Designing a nanobody against polyhydroxyalkanoic acid synthase

The target was polyhydroxyalkanoic acid synthase from Betaproteobacteria.

Target sequence, possibly a single domain: MSIQIRHSHNKSQEEARKLAEQVAEQMKNEFAMEYRWDGDVLNFQRPGVSGQLMLPPGEVVMDVKLGFLLSAMKPRIEGEVRKFLTQQFG

Starting nanobody, numbered sequentially along the chain: QVQLQESGGGLVQAGGSLRLSCAAAGRTDSLDVVGWFRQAPGKEREFVGTMVLDDGTTYYADSVKGRFIISRDNAKNTVYLQMNSLKPEDTAVYYCAAFRLYRRSGDPLFYWGQGTQVTVSS

Modelled complex:
């Protein structure tokens, strides 16, 4: 089961990268999500959740995959992720 | 710590029913999800179904949808798996699992029970 979120922004690529890491830190602190940069793609995972945050020009794009145990929480997880993106990118 | 203990397994004829229980003890107030898995001999553990504890939302594997129902006690200490219209392919050891979505310092994100055997004869 997957979630895809696109969020527009007017930040430079350098600023977008810093904000993306702040989103990843929120996810680490709230959901115990570990993350790692691979070039300009931020990979994240924990048991039951994995995905990527990508930074095309003027956008932040998140793809999130949920394991079966967390499938029933999809709307709640999507809401939390949208909130984090809005808090950081505006 | 959280400890999970399954019960209610046994031998039943095809078409019959069983209700499994998963009793939780310890620091259960922070669990977010309880689910059921099963493992047949020589096979990998497979997903059966899950329930979000605070709102009761459920999700089931296609192979059991419509036949199995997850419910829970209002005290949030016991989750049940009602298994109806049982088939020989439902024969497995059934495991309860609990999962924490939100981080708590030092606590594991998931817990497994010990398992209970269900055998469905033709």
């Amino acid at each position: 089961m997957s979630i895809q979120i696109r969020h527009s922004h007017n930040k430079s690529q350098e600023e977008a990268r810093k904000l993306a890491e702040q989103v990843a830190e929120q996810m680490k602190n709230e959901f115990a999500m570990e993350y790692r940069w691979d070039g300009d793609v931020l990979n994240f995972q924990r048991p039951g959740v994995s995905g990527q945050l990508m930074l095309p020009p003027g956008e932040v794009v998140m793809d999130v995959k949920l394991g079966f145990l967390l499938s029933a929480m999809k709307p709640r997880i999507e809401g939390e992720v949208r909130k984090f993106l809005t808090q950081q990118f505006g | 710590q959280v400890q999970l203990q399954e019960s209610g397994g046994g031998l039943v004829q095809a078409g019959g029913s069983l209700r499994l229980s998963c009793a939780a003890a310890g620091r259960t107030d922070s669990l977010d999800v309880v689910g059921w898995f099963r493992q047949a001999p020589g096979k990998e553990r497979e997903f059966v179904g899950t329930m979000v504890l605070d709102d009761g939302t459920t999700y089931y594997a296609d192979s059991v949808k419509g036949r199995f129902i997850i419910s829970r006690d209002n005290a949030k200490n016991t989750v049940y798996l009602q298994m109806n219209s049982l088939k020989p392919e439902d024969t497995a050891v059934y495991y309860c699992a609990a999962f924490r979505l939100y981080r708590r310092s030092g606590d594991p994100l998931f817990y497994w029970g010990q398992g209970t055997q269900v055998t469905v004869s033709s």

All structures and binding outcomes here were predicted by computer, and none was measured.

1. The first mutant combined T50Y in the binder's CDR2 with L101R in CDR3. The starting design had no reliable pose, so the contacts of its residues were unknown. Under these substitutions, predicted binding to the target was worse, and both were dropped. The mutant could not be placed reliably either, and the loss could not be assigned to one change.

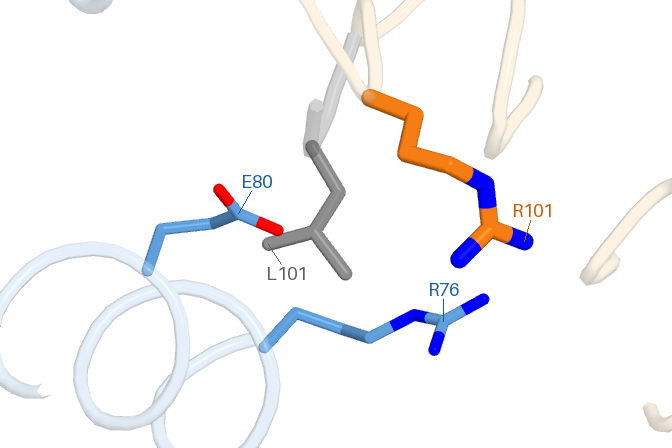
L101R near target R76 and E80, with the old binder laid onto the new pose; the old side chain is gray, the new one orange and target residues blue. These views use one predicted model apiece and draw its polar contacts as dashes; some don't hold up in repeat predictions, and the text doesn't count them.

2. Next, D54Q removed a negative charge from CDR2 while L101Y put an aromatic ring in CDR3. The two substitutions reduced predicted affinity relative to the starting design and were discarded. No dependable pose emerged to explain why.

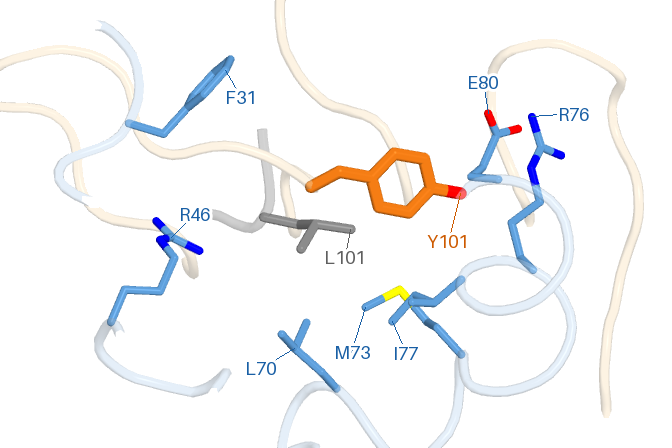
L101Y among target F31, R46, L70, M73 and I77.

3. R103L replaced a charged CDR3 residue with a hydrophobic one. By the model's reckoning, this mutant was about as good a binder as the starting design, which was retained. It did adopt a defined pose, in which L103 lay against target F31 and A32 and formed a backbone-to-backbone hydrogen bond with target E30. Such a bond needs no particular side chain, which may explain the tolerance.

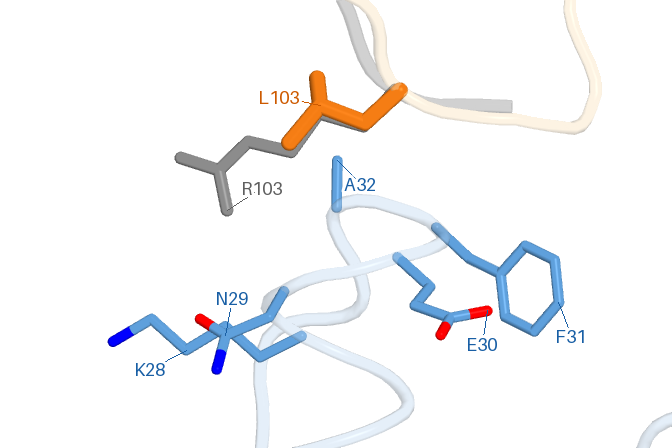
R103L beside target E30, F31 and A32.

4. V33Q exchanged a small hydrophobic CDR1 residue for a longer, polar one. The mutant probably bound less strongly than the starting design, according to the model, so valine stayed. Its pose was uncertain, but one reading is that this position needed a compact, nonpolar side chain.

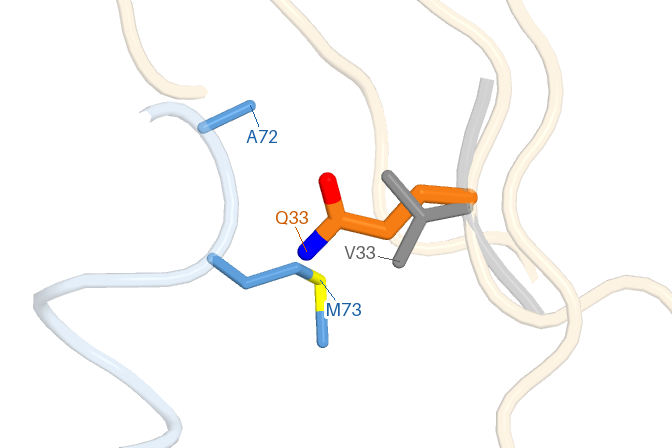
V33Q near target A72 and M73, with the old binder laid onto the new pose.

5. Consider Y102H, which put a smaller, more polar ring in CDR3. It tended to leave predicted binding alone and was not adopted. H102 rested against target F31, a contact that either ring could plausibly supply.

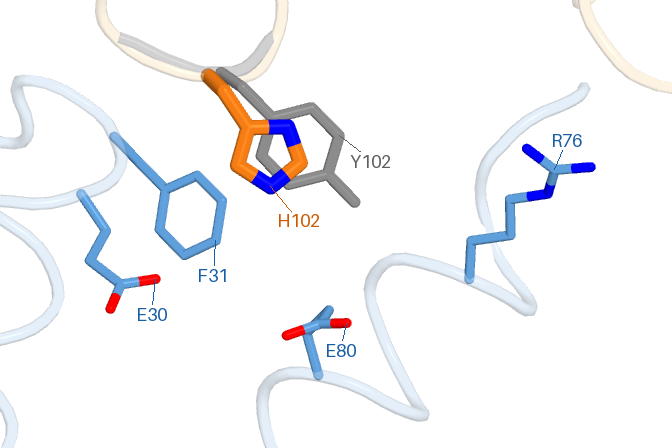
Y102H with target E30, F31, R76 and E80.

6. D54S replaced a CDR2 carboxylate with a small hydroxyl group. Under D54S, modelled binding was essentially unaffected, and the starting design remained the best so far. S54 formed a hydrogen bond with target R76, suggesting that a neutral polar group could stand in for the acid in this background.

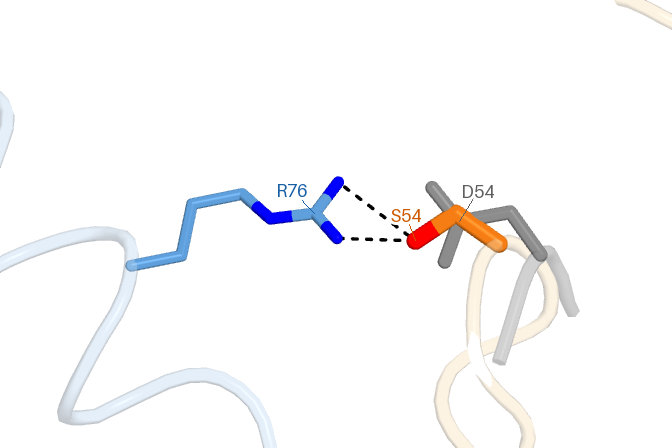
D54S beside target R76.

7. D54Q returned, now with Y102K, which put a flexible, positively charged side chain in CDR3. The pair was about neutral with respect to predicted affinity and was not kept. No contacts could be assigned with confidence. Since mutant 2 also carried D54Q, its loss may have owed more to L101Y.

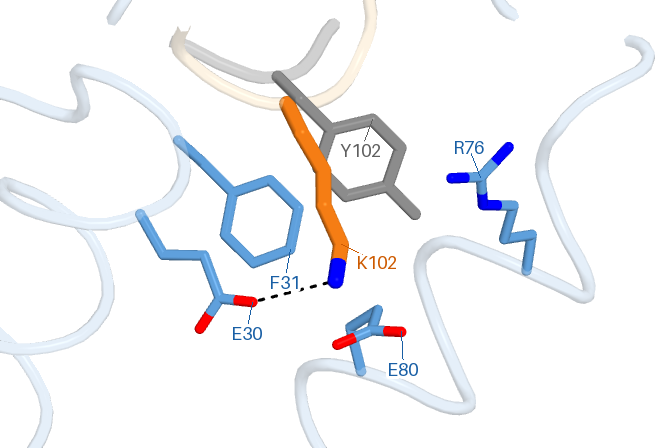
Y102K with target E30, F31, R76 and E80.

8. L101Q changed the CDR3 leucine alone, to a polar residue of similar size. The model rated this mutant a weaker binder than the starting design, and it was set aside. Although its pose was unresolved, arginine, tyrosine and glutamine at 101 had now all appeared in poorer designs, hinting at a preference for leucine. Only glutamine had been tested in isolation.

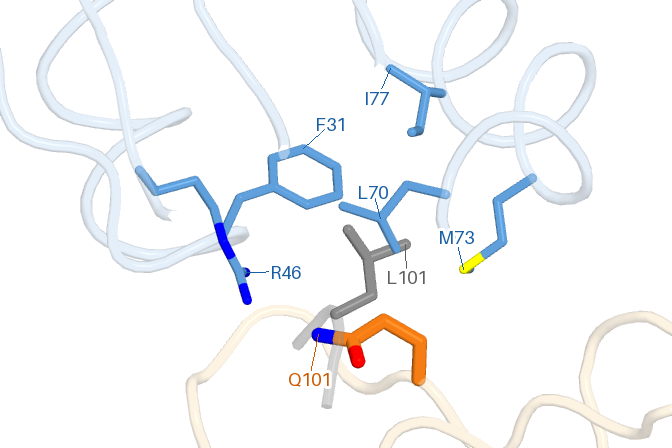
L101Q among target F31, R46, L70, M73 and I77.

9. T57N swapped one small polar CDR2 residue for another. The mutant was expected to bind about as strongly as the starting design, so threonine remained. N57 only grazed target A72, and so marginal a position probably had little to gain or lose.

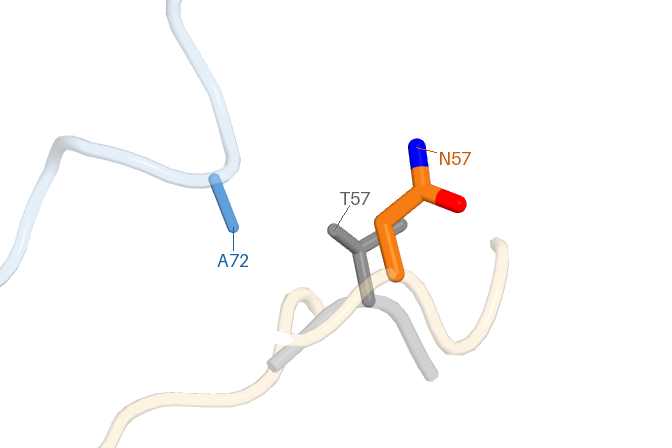
T57N beside target A72.

10. Take the neighbouring T58V, which replaced a hydroxyl with a methyl group while preserving the branched shape. It made little difference to computed binding and was not carried forward. V58 had no persistent contact with the target, a likely reason for the indifference.

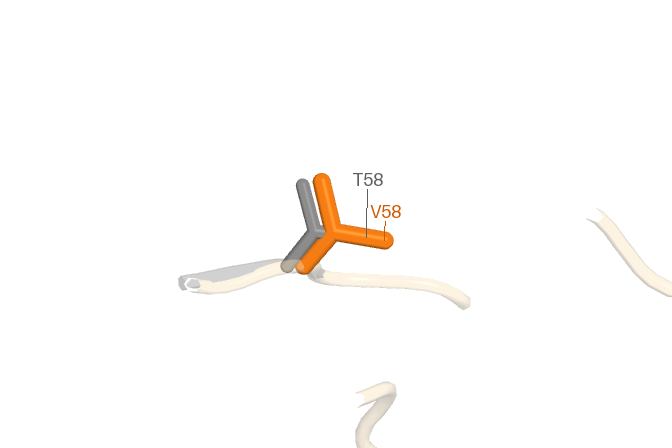
T58V, with the old binder laid onto the new pose and no target residue near enough to draw.

11. F99W enlarged an aromatic side chain near the beginning of CDR3. With this substitution, predicted binding was worse than for the starting design, and phenylalanine stayed. The bulky indole may have been hard to accommodate, though there was no trustworthy pose to show a clash.

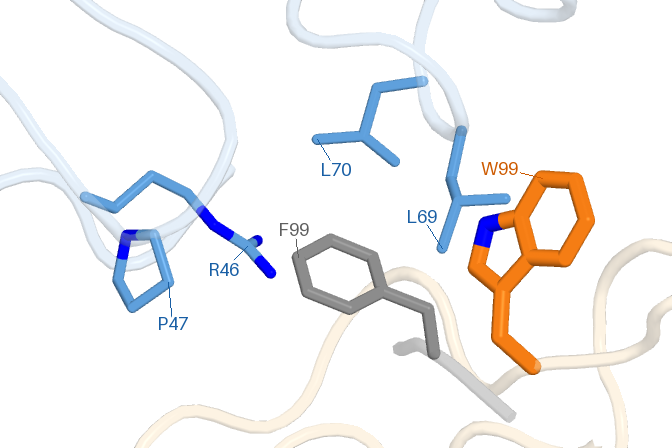
F99W with target R46, P47, L69 and L70.

12. R100S replaced a long, positively charged CDR3 residue, whose contacts were unknown, with a small neutral one. The substitution enhanced predicted affinity, and this mutant became the best design so far. The binder now had a defined pose, with a backbone hydrogen bond between its S100 and target R46. Removing arginine may have let the loop settle or eased repulsion from target R46; the serine side chain itself seemed to contribute little.

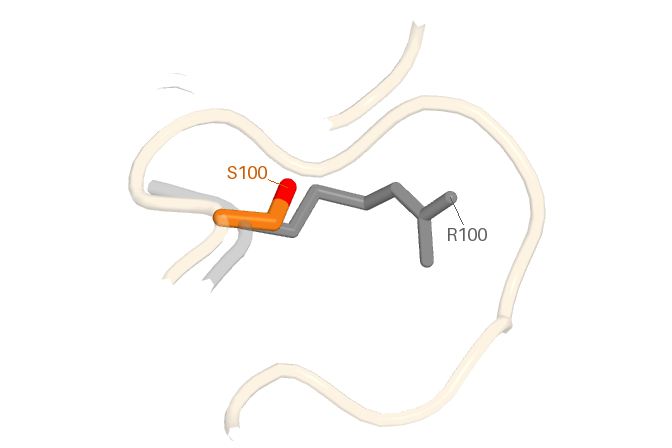
R100S, with no target residue near enough to draw.

13. On the R100S background, L101I and Y102V were introduced together. L101 had nestled against target F31, M73 and I77 and made a backbone hydrogen bond to target R46, while Y102 had touched target F31 and E80. By the model's estimate, the mutant was a weaker binder than the best design so far, and it was dropped. Its pose became uncertain. Two adjacent β-branched residues may have distorted the loop or fitted poorly around target F31, but their effects could not be separated.

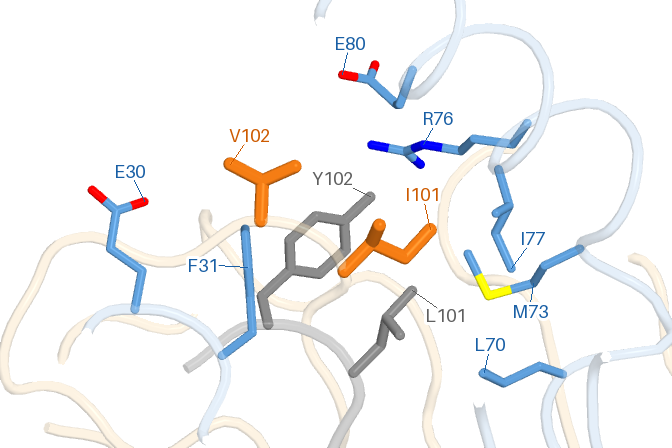
L101I and Y102V with target F31, M73, I77 and E80.

14. D32Y put a large aromatic residue in CDR1, where aspartate had lain against target M73. The mutant was predicted to bind far less strongly than the best design so far and was rejected. The model could no longer place the binder reliably. A ring might seem a good partner for methionine, but there may have been no room for it, or aspartate may have supported the loop's shape.

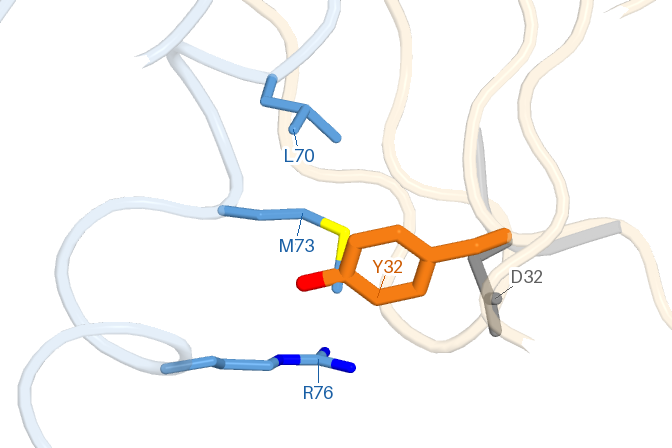
D32Y near target L70, M73 and R76, with the mutant laid onto the earlier design's pose.

15. Consider D55R together with R103S. In CDR2, D55 had formed a salt bridge with target R76; in CDR3, R103 had touched target A32 and shared a backbone hydrogen bond with target E30. The pair worsened predicted binding and was not kept. No clear pose survived. Reversing the charge opposite target R76 was the likelier cause, since position 103 had earlier tolerated leucine, but neither substitution was tested alone.

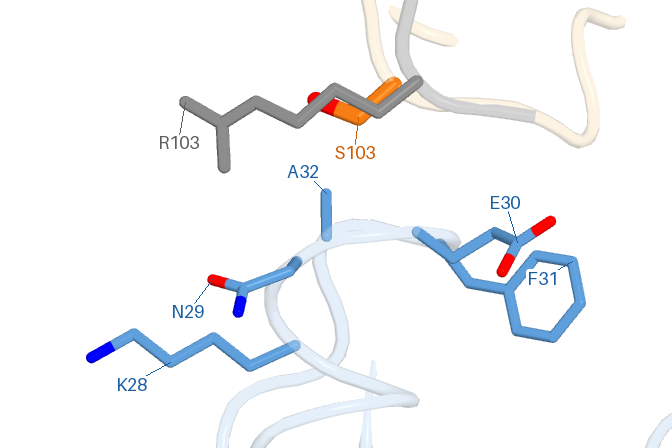
R103S beside target E30, F31 and A32.

16. V34M in CDR1 was combined with F110L in CDR3. V34 had only brushed target L69, whereas F110 had packed against it. Under these substitutions, modelled binding was better, and both joined R100S in the best design so far. M34 and L110 each touched target L69 only lightly, while binder Y102 gained a contact with target E30. The local contacts did not explain the gain, which may have come from a shift in CDR3 and could not be credited to either change alone.

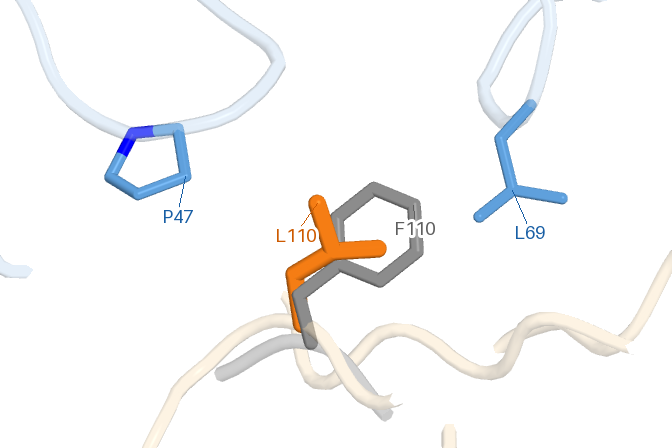
F110L beside target P47 and L69.

17. D54Y was paired with L101I. D54 had formed a salt bridge with target R76, and L101 had kept its contacts with target F31, M73, I77 and R46. The substitutions greatly reduced predicted affinity relative to the best design so far, and both were discarded. The pose was again unresolved. Position 54 had accepted serine in the starting design, so tyrosine's bulk may have mattered as well as the lost charge. Isoleucine at 101 was also suspect, having now appeared in two poorer mutants.

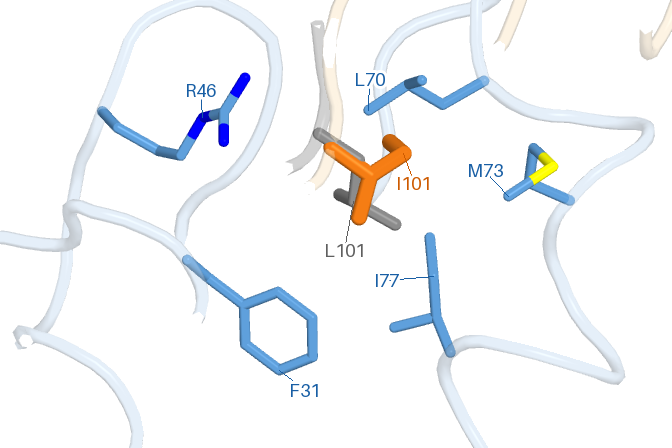
L101I among target F31, R46, L70, M73 and I77.

18. Y59H shrank a CDR2 ring that had rested on target M1, S71 and A72. The model judged the mutant about equal to the best design so far, so tyrosine was retained. H59 still touched target S71 and A72, losing target M1 but adding a hydrogen bond to S71. The loss and gain may have roughly cancelled.

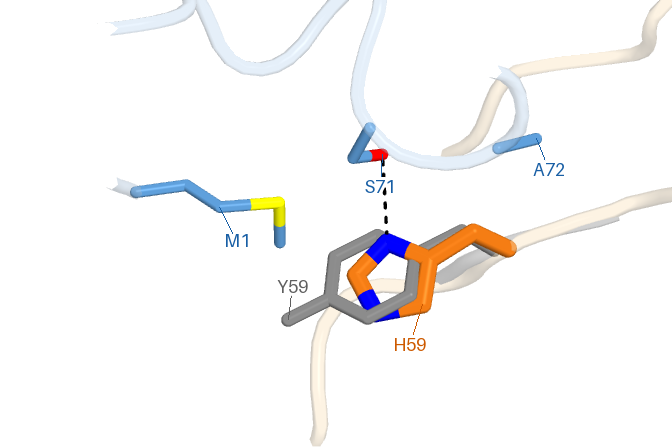
Y59H with target M1, S71 and A72.

19. F99L put a smaller, aliphatic side chain where phenylalanine had contacted target R46, P47, G48, L69 and L70. The mutant was predicted to bind far more strongly than the best design so far, and it was kept. L99 retained target P47, L69 and L70. Elsewhere, binder V33 gained contact with target L70 and binder L109 with target P47, while binder L101 lost target F31 and I77. Leucine may have let the neighbouring residues close in around this hydrophobic patch, which would also fit the earlier loss with the larger tryptophan.

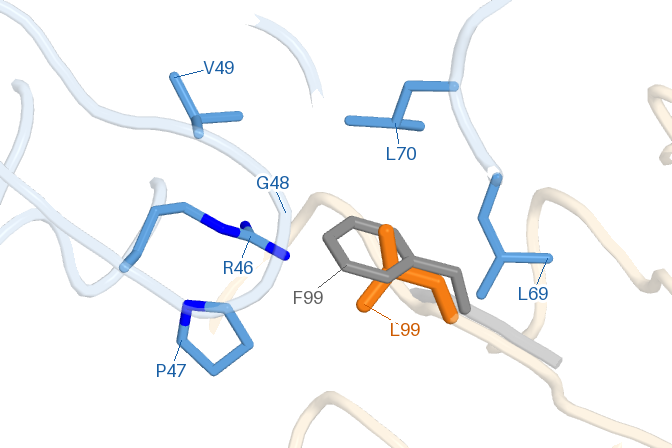
F99L with target R46, P47, G48, L69 and L70.

The best design overall carried V34M, F99L, R100S and F110L. It had a confidently modelled interface and was predicted to bind far better than the starting nanobody.

Final sequence: QVQLQESGGGLVQAGGSLRLSCAAAGRTDSLDVMGWFRQAPGKEREFVGTMVLDDGTTYYADSVKGRFIISRDNAKNTVYLQMNSLKPEDTAVYYCAALSLYRRSGDPLLYWGQGTQVTVSS

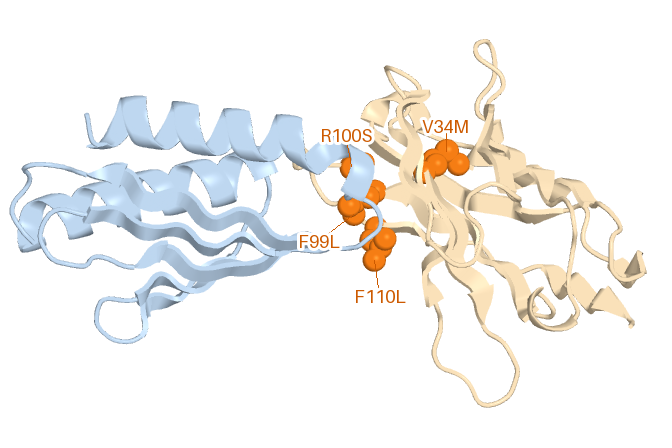
The final complex, with the target pale blue, the binder pale orange and side chains that differ from the start as orange spheres.

The predictions favored a binder that covered target F68, L69, L70, M73 and P47 with well-fitted hydrophobic side chains. Binder V33, V52, A97, L99, L101 and L109 did this along with framework F37 and F47, while binder T50 hydrogen-bonded to the backbone of target L69. Leucine was preferred at 99 and 101, valine at 33, and serine over arginine at 100. M34 and L110 were supported only as a pair.

Around this core, the favored design set acidic D54 and D55 against target R76, and used CDR3 for backbone hydrogen bonds to target R46 and E30. Tyrosine or histidine served at binder positions 59 and 102, and 57, 58 and 103 tolerated the single substitutions tried. The predictions argued against large rings at binder positions 32 and 99 and glutamine at 33 or 101. Less certainly, because the evidence came from paired substitutions, they also disfavored tyrosine at 54, a positive charge at 55 and isoleucine at 101.